The target is quinol monooxygenase YgiN from Alphaproteobacteria.

Target sequence: MSKARLLVELDVIPDQADAFVAMFLSEFVSRSRTEDGCEQYELWRDPANPAKMTIIEVWRDQAALDVHLSQSWFGDWAPKMEAMQATPLVVRALASVED

Starting nanobody, numbered sequentially along the chain: EVQLVESGGGLVQPGGSLRLSCAASGFTSGDDWMSWVRQAPGKGLEWVADIHTVYGLTYYVDSVKGRFTISRDNAKKSLYLQMNSLRAEDTAVYYCARSKPGARDNVGSGHRGQGTLVTVSS

Backbone model:
């Protein structure tokens, strides 16, 4: 089974960027890292434009990612995340060349 | 009270195209999977395609890859299936579905609409 690797890009409403980081660490990062199969879950931001952010995700396999995306808490917080976004998420599913 | 209403089915010749729509109402927003499943005459349900409502990740059964495209419009709460290069084997009642997890893991789970008939025949 190959790993599920995602880059999730988003622009946050600039006035809300620091609040977004605090919310995302508290509600998404902390929970995601406890899930079975979560190998990496981080939020990165562009130092030249701190409202431009990327979520870095690596899951053991597709089944682990599917469970993550189906968690009830994810559904509870996804609308709150969307309300802070300036643009829709852009999700890239990638494979490492070493997989 | 989740309501799913499919439309867009009809009679089409092999090689033709159809676009199915599913209007969703009464659902809780969020992170569900939405899906198309189908039932050919005398057969069981077959999963066709999934889309994740937040991430937009899409998956297809091998027999429709390259011919069918699942999509959605979050603002309209609508799900679509663009079907190109139709074959006789695609003849079925098509249902849209909403579930956790997606229909590819358990095709009979979740909520389904009444279905829309697609007939591919000369």
């Amino acid at each position: 089974m190959s790993k599920a690797r995602l880059l999730v890009e988003l622009d946050v409403i600039p006035d809300q960027a620091d609040a977004f980081v605090a919310m995302f660490l508290s509600e998404f990062v902390s929970r995601s890292r406890t899930e079975d199969g979560c190998e990496q879950y981080e939020l990165w931001r562009d130092p030249a434009n701190p409202a431009k952010m990327t979520i870095i995700e690596v899951w053991r396999d597709q089944a682990a990612l599917d469970v993550h995306l189906s968690q009830s808490w994810f559904g509870d917080w996804a609308p709150k995340m969307e309300a802070m976004q300036a643009t829709p998420l852009v999700v890239r599913a990638l494979a490492s060349v070493e997989d | 009270e989740v309501q799913l209403v499919e439309s867009g089915g009809g009679l089409v010749q092999p090689g033709g195209s159809l676009r199915l729509s599913c209007a969703a109402s009464g659902f809780t927003s969020g992170d569900d999977w939405m899906s198309w499943v189908r039932q050919a005459p005398g057969k069981g349900l077959e999963w066709v395609a999934d889309i994740h409502t937040v991430y937009g990740l899409t998956y297809y059964v091998d027999s429709v890859k390259g011919r069918f495209t699942i999509s959605r419009d979050n603002a309209k709460k609508s799900l679509y299936l663009q079907m190109n290069s139709l074959r006789a084997e695609d003849t079925a009642v098509y249902y849209c579905a909403r579930s956790k997890p997606g229909a590819r893991d358990n095709v009979g789970s979740g909520h389904r609409g009444q279905g829309t008939l697609v007939t591919v025949s000369s």

All structures and binding effects here are computed rather than measured, and may be mistaken.

True or false: K100→H is expected to cost the nanobody some binding.

Prediction: False; binding is retained. In the binder's CDR3, K100 only grazes target S70, Q71 and S72, and histidine grazes S70 alone. Binder P101 comes to rest against target D66, while binder R104 loses its salt bridge to that residue. The starting design remains the incumbent, the best so far.

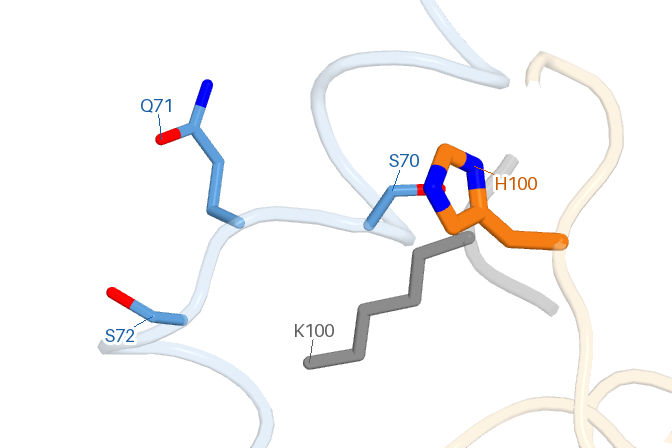
K100→H beside target S70, Q71 and S72, with the old side chain gray, the new one orange and target residues blue. These views use one predicted model apiece and draw its polar contacts as dashes; the text follows the consensus of the predictions, so the two can differ.

Is Y55→N predicted to improve or spoil binding?

Prediction: It spoils it badly. In CDR2, binder Y55 lies against target L6, V8, E57, L69, F74, L89 and V91 and hydrogen-bonds to E57. With asparagine, the nanobody cannot be placed reliably. The small amide probably cannot replace a ring that fills a greasy pocket while offering a hydroxyl to its acidic residue.

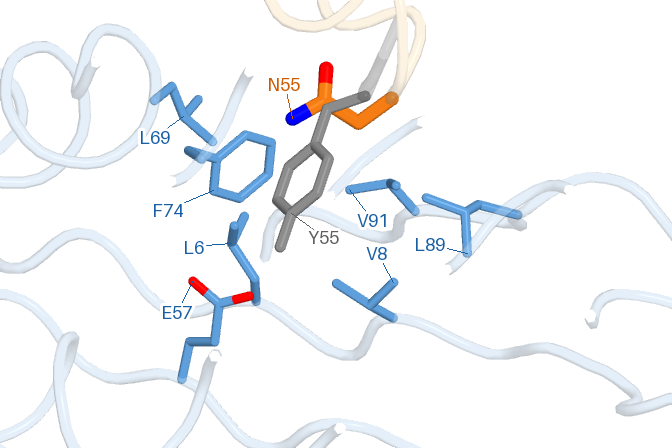
Y55→N laid onto the incumbent's pose, with target L6, V8, E57, L69, F74, L89 and V91.

Is modelled binding diminished in the K100→N design?

Prediction: No, it is undiminished. Asparagine gives up lysine's faint contacts with target S70, Q71 and S72, and binder P101 again meets target D66. The lysine seems to contribute little, and the incumbent stays.

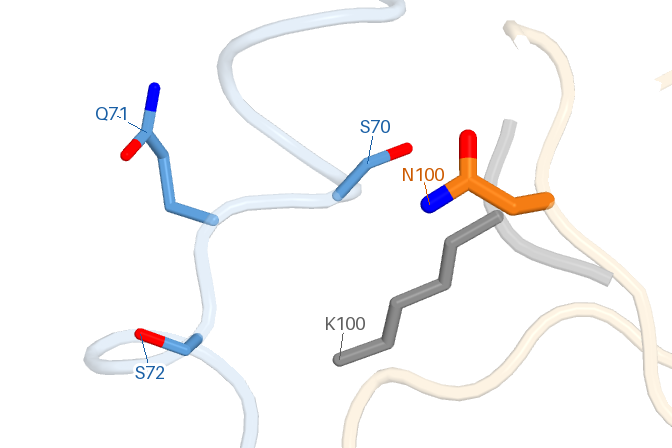
K100→N near target S70, Q71 and S72.

Up, down or flat: computed binding after P101→G?

Prediction: Up. Proline and glycine alike only brush target S70 from CDR3. The new contacts are in CDR1, where binder S29 hydrogen-bonds to target D76 and binder D32 to the backbone of target G75. A more flexible CDR3 may let the nanobody settle differently. The mutation is carried forward.

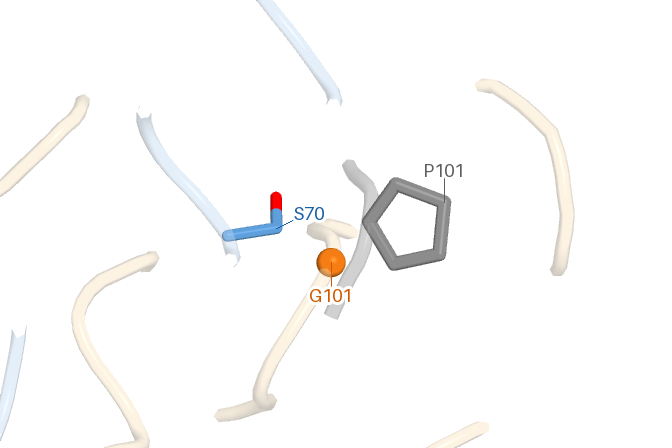
P101→G beside target S70.

True or false: D32→A weakens predicted binding.

Prediction: False; binding holds about level. Binder D32 loses its hydrogen bond to the backbone of target G75, and alanine only skims target L69. That bond may be worth little once the cost of taking water away from a carboxylate is paid. The incumbent is unchanged.

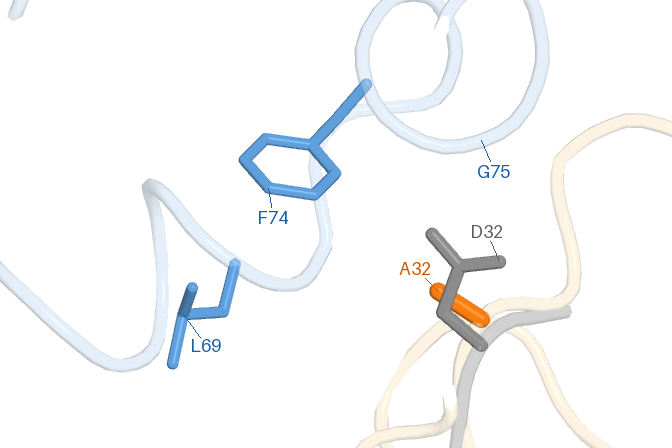
D32→A with target L69, F74 and G75.

Does V54→A tend to help or harm modelled binding?

Prediction: It tends to harm it. In CDR2, binder V54 rests on F74 and A78 of a target helix, whereas alanine has only a glancing contact with target L89. Valine's branches probably cover a nonpolar patch beyond alanine's reach.

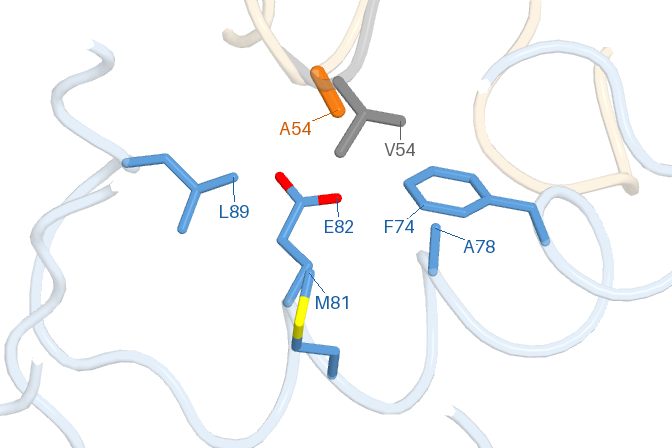
V54→A among target F74, A78, M81 and L89.

Is computed binding reduced in the H52→I design?

Prediction: Yes, greatly. Binder H52, also in CDR2, presses against target L69 and F74 and hydrogen-bonds to the L69 backbone. The isoleucine design yields no dependable bound arrangement. Its side chain cannot form that bond, a likely part of the explanation.

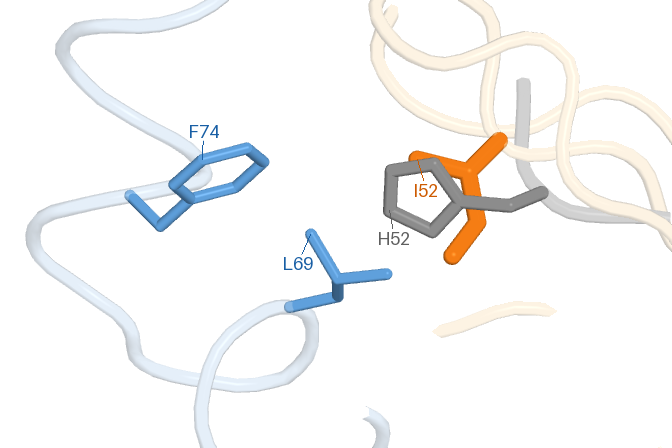
H52→I with target L69 and F74.

Higher, lower or level: expected binding after D32→L?

Prediction: Much higher. Binder residue 32 trades its hydrogen bond to the target G75 backbone for packing against target S70, F74 and G75. Binder L57 also gains contact with target L6. Leucine appears to bury surface that alanine is too short to cover, without burying a charge. The incumbent now carries P101→G/D32→L.

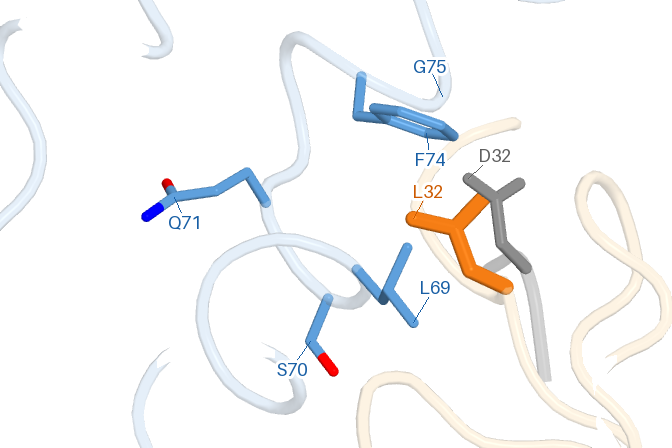
D32→L beside target S70, F74 and G75.

True or false: L32→Y would cost the nanobody some predicted binding.

Prediction: True, and the loss is large. Tyrosine touches target G75 and hydrogen-bonds to its backbone, but lacks leucine's packing against target S70 and F74. Binder Y55 also loses target L89. The larger, rigid ring may fit this spot poorly.

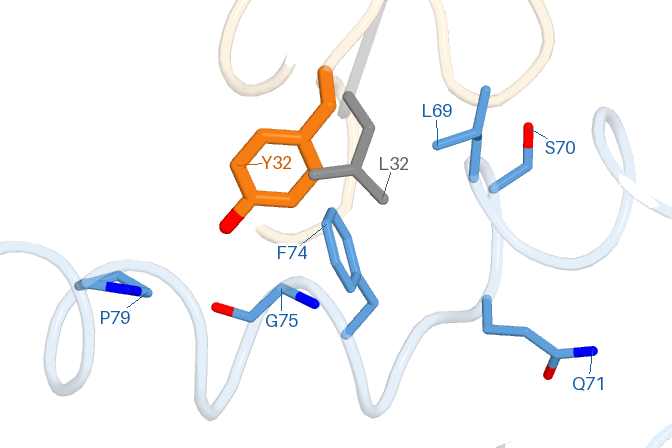
L32→Y with target S70, F74, G75 and P79.

Is G102→P expected to strengthen or weaken binding?

Prediction: It strengthens it. Binder G102 in CDR3 has no lasting contact with the target, while proline sits against target D66. Its ring adds contact surface and may also steady the loop. The incumbent becomes P101→G/D32→L/G102→P.

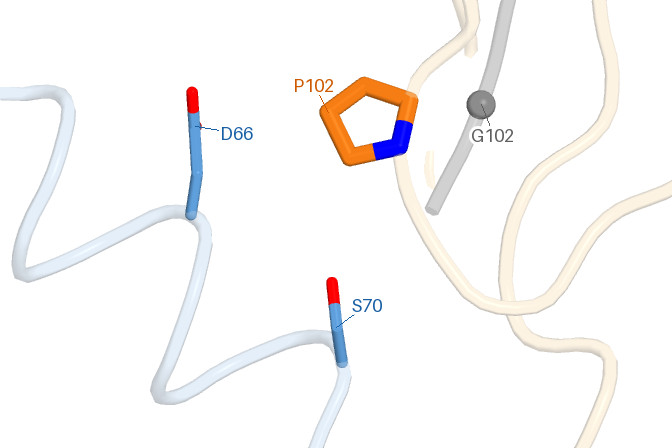
G102→P near target D66 and S70.

Does modelled binding fall in the L57→V design?

Prediction: Yes, it falls. Binder L57 in CDR2 reaches L6 and V91 on the target's strands, but valine only grazes target L69 and V91. Binder Y59 gains packing and a hydrogen bond with target D66, apparently too little to make up for leucine's longer hydrophobic reach.

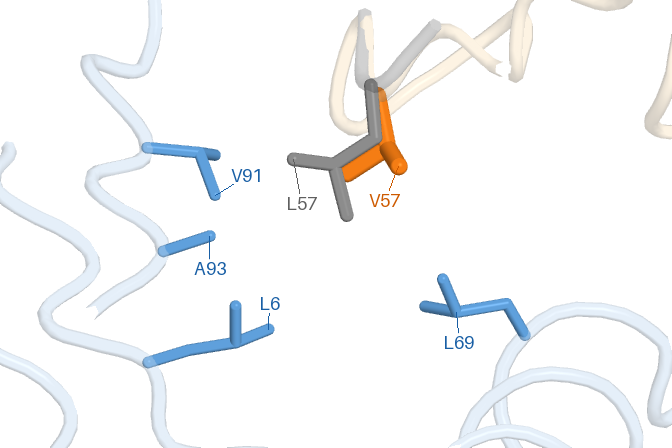
L57→V among target L6, L69, V91 and A93.

Up, down or flat: predicted binding after W33→T?

Prediction: Down. In CDR1, binder W33 leans on target L69 and hydrogen-bonds to target S70. Threonine holds no steady contact, although binder K100 now packs against S70. The indole probably suits this helix by supplying both a broad face and a hydrogen-bond donor.

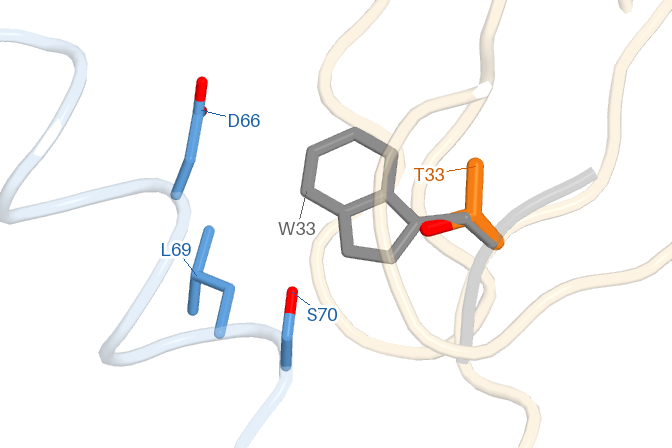
W33→T beside target D66, L69 and S70.

True or false: L32→D sacrifices some computed binding.

Prediction: True, binding is lost. Leucine's close fit against target S70, F74 and G75 gives way to faint contacts with target L69, F74 and G75, and binder S29 no longer rests on G75. This reversal supports the value of nonpolar packing at binder position 32.

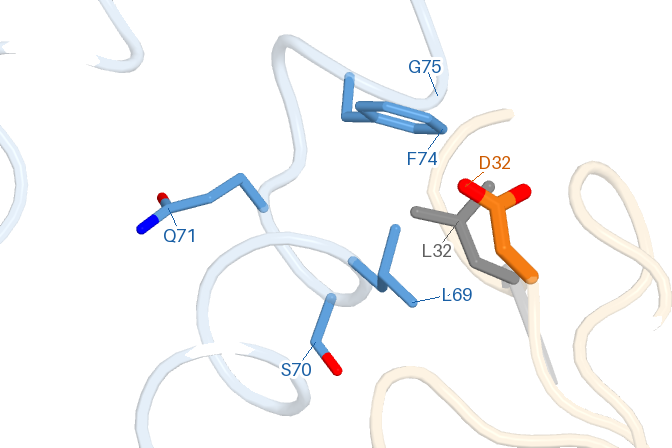
L32→D with target L69, S70, F74 and G75.

Would H52→L improve or spoil modelled binding?

Prediction: It spoils it severely. Leucine still touches target L69 but loses histidine's hydrogen bond to that backbone and its contact with target F74. The surroundings shift too: binder S29 releases target G75 and D76, and binder L32 exchanges target S70 for P79. Binder W33 gains a hydrogen bond to the target L69 backbone, and binder Y55 reaches target M81. Histidine may therefore help position the neighbouring loops.

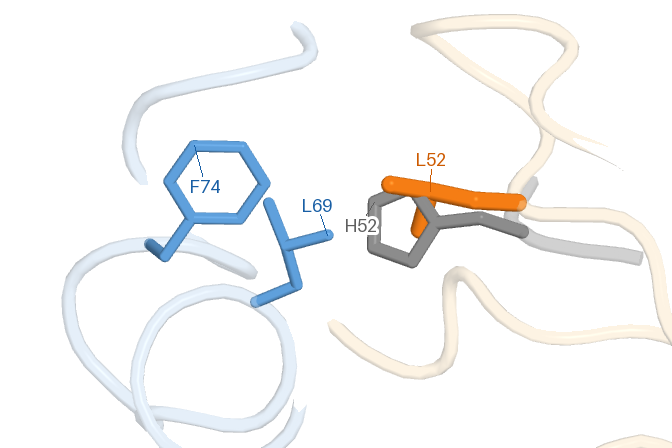
H52→L beside target L69 and F74.

Is expected binding diminished in the K100→R design?

Prediction: No, it is about the same. In the incumbent, binder K100 hydrogen-bonds to target S70 through its own backbone and also bonds to the S70 backbone. Arginine keeps only the former link, which needs no particular side chain. The mutation is not carried forward.

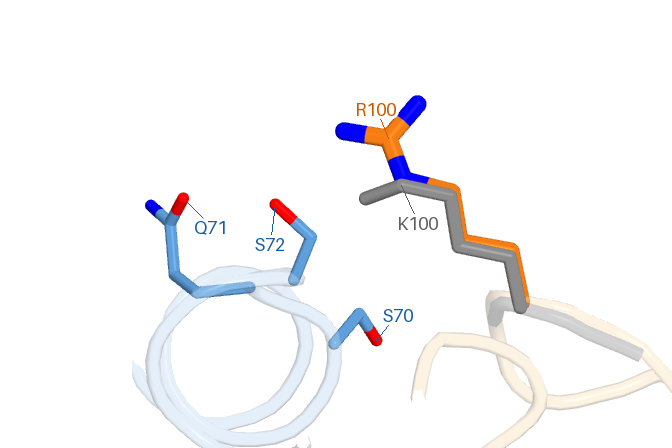
K100→R near target S70, Q71 and S72.

Stronger, weaker or unchanged: computed binding after R104→H?

Prediction: Essentially unchanged. Binder R104 in CDR3 forms a salt bridge with target D66, which histidine replaces with a hydrogen bond and packing. These seem to be comparable ways of engaging the aspartate. The incumbent keeps arginine.

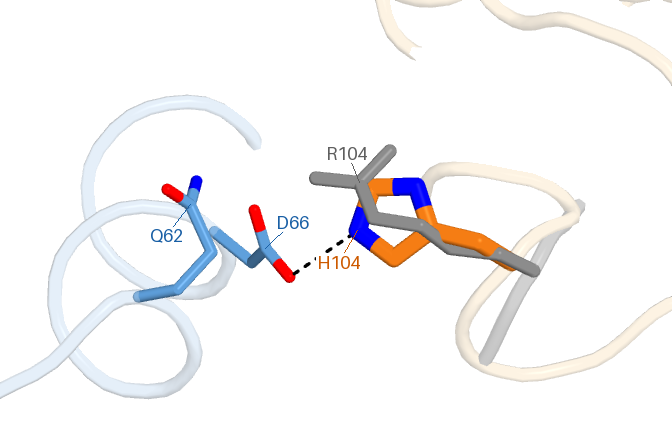
R104→H with target Q62 and D66.

True or false: H52→V lowers predicted binding.

Prediction: True, it is lower. Valine keeps contact with target L69, but not the backbone hydrogen bond or the contact with target F74. Binder W33 gains target D66, while binder S29 and Y55 lose their packing against target G75 and L89, respectively. Again, an aliphatic group seems unable to replace the polar ring, though the contacts do not show why valine suffers less than leucine or isoleucine.

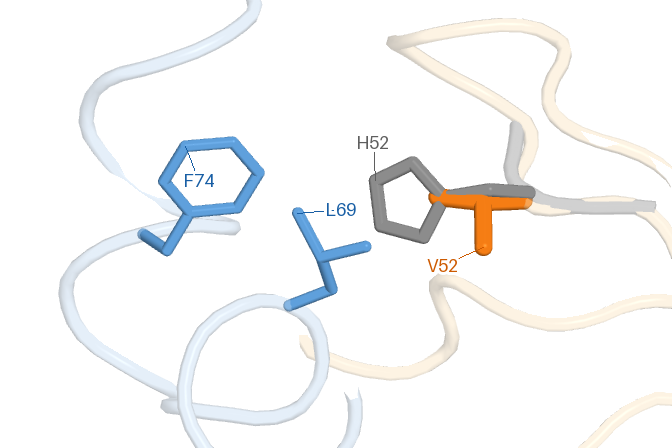
H52→V near target L69 and F74.

Is M34→E expected to help or hurt binding?

Prediction: It seems to do neither. At this binder position in CDR1, neither methionine nor glutamate steadily engages the target, which probably explains the tolerance. The incumbent stands.

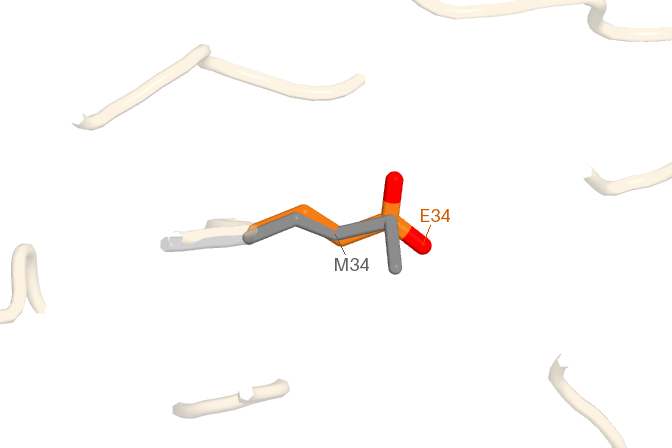
M34→E, with no target residue close enough to be drawn.

Is modelled binding diminished by L32→Y now that binder P102 is in place?

Prediction: Yes, sharply. This time tyrosine lies against target S70, F74 and G75, just as leucine does. However, binder S29 loses target G75 and D76, and binder V54 loses target F74. In both tyrosine designs, making room for the ring appears to disturb other contacts.

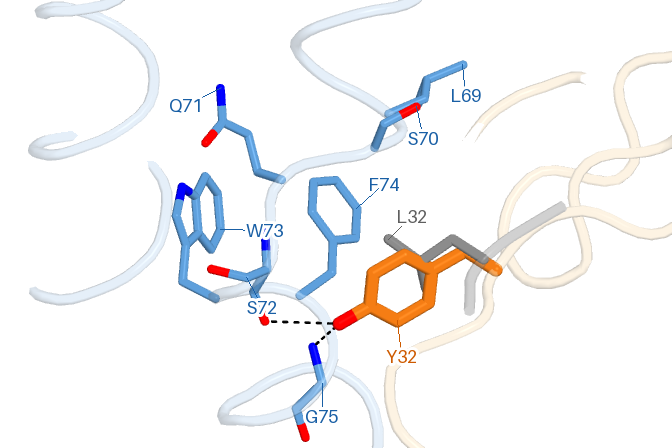
L32→Y among target S70, W73, F74 and G75.

The best design overall carries D32→L/P101→G/G102→P. It is predicted to bind far better than the starting nanobody, and its interface is modelled with confidence.

Final sequence: EVQLVESGGGLVQPGGSLRLSCAASGFTSGDLWMSWVRQAPGKGLEWVADIHTVYGLTYYVDSVKGRFTISRDNAKKSLYLQMNSLRAEDTAVYYCARSKGPARDNVGSGHRGQGTLVTVSS

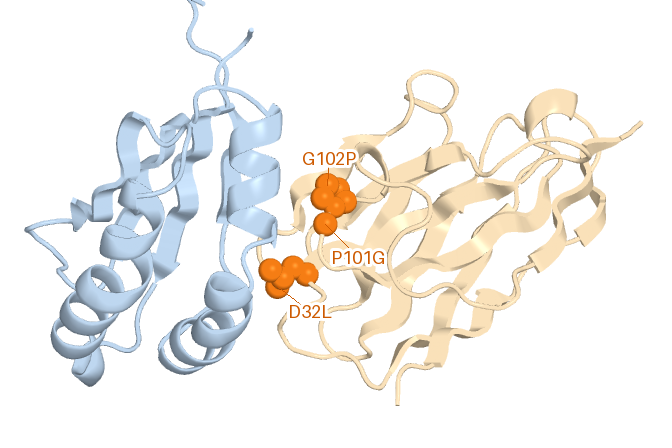
The whole final complex, with the target pale blue, the binder pale orange and the D32→L/P101→G/G102→P side chains as orange spheres.

The predictions favor a binder that covers the target's hydrophobic surface around L69 and F74 with well-sized side chains and a few well-placed hydrogen bonds. In the binder's CDR2, that means tyrosine at 55 for the pocket containing target E57, histidine at 52 for the target L69 backbone, valine at 54 for target F74 and A78, and leucine at 57 for target L6 and V91. In CDR1, they favor tryptophan at 33 and a medium-sized nonpolar leucine at 32. In CDR3, they favor glycine at 101 followed by a proline against target D66. Binder position 104 can meet D66 with arginine or histidine, and positions 34 and 100 tolerate the mutations tried.

The predictions argue against shrinking binder residues 33, 54, 55 or 57, placing an aliphatic side chain at 52, or replacing leucine at 32 with a charged aspartate or a bulky tyrosine.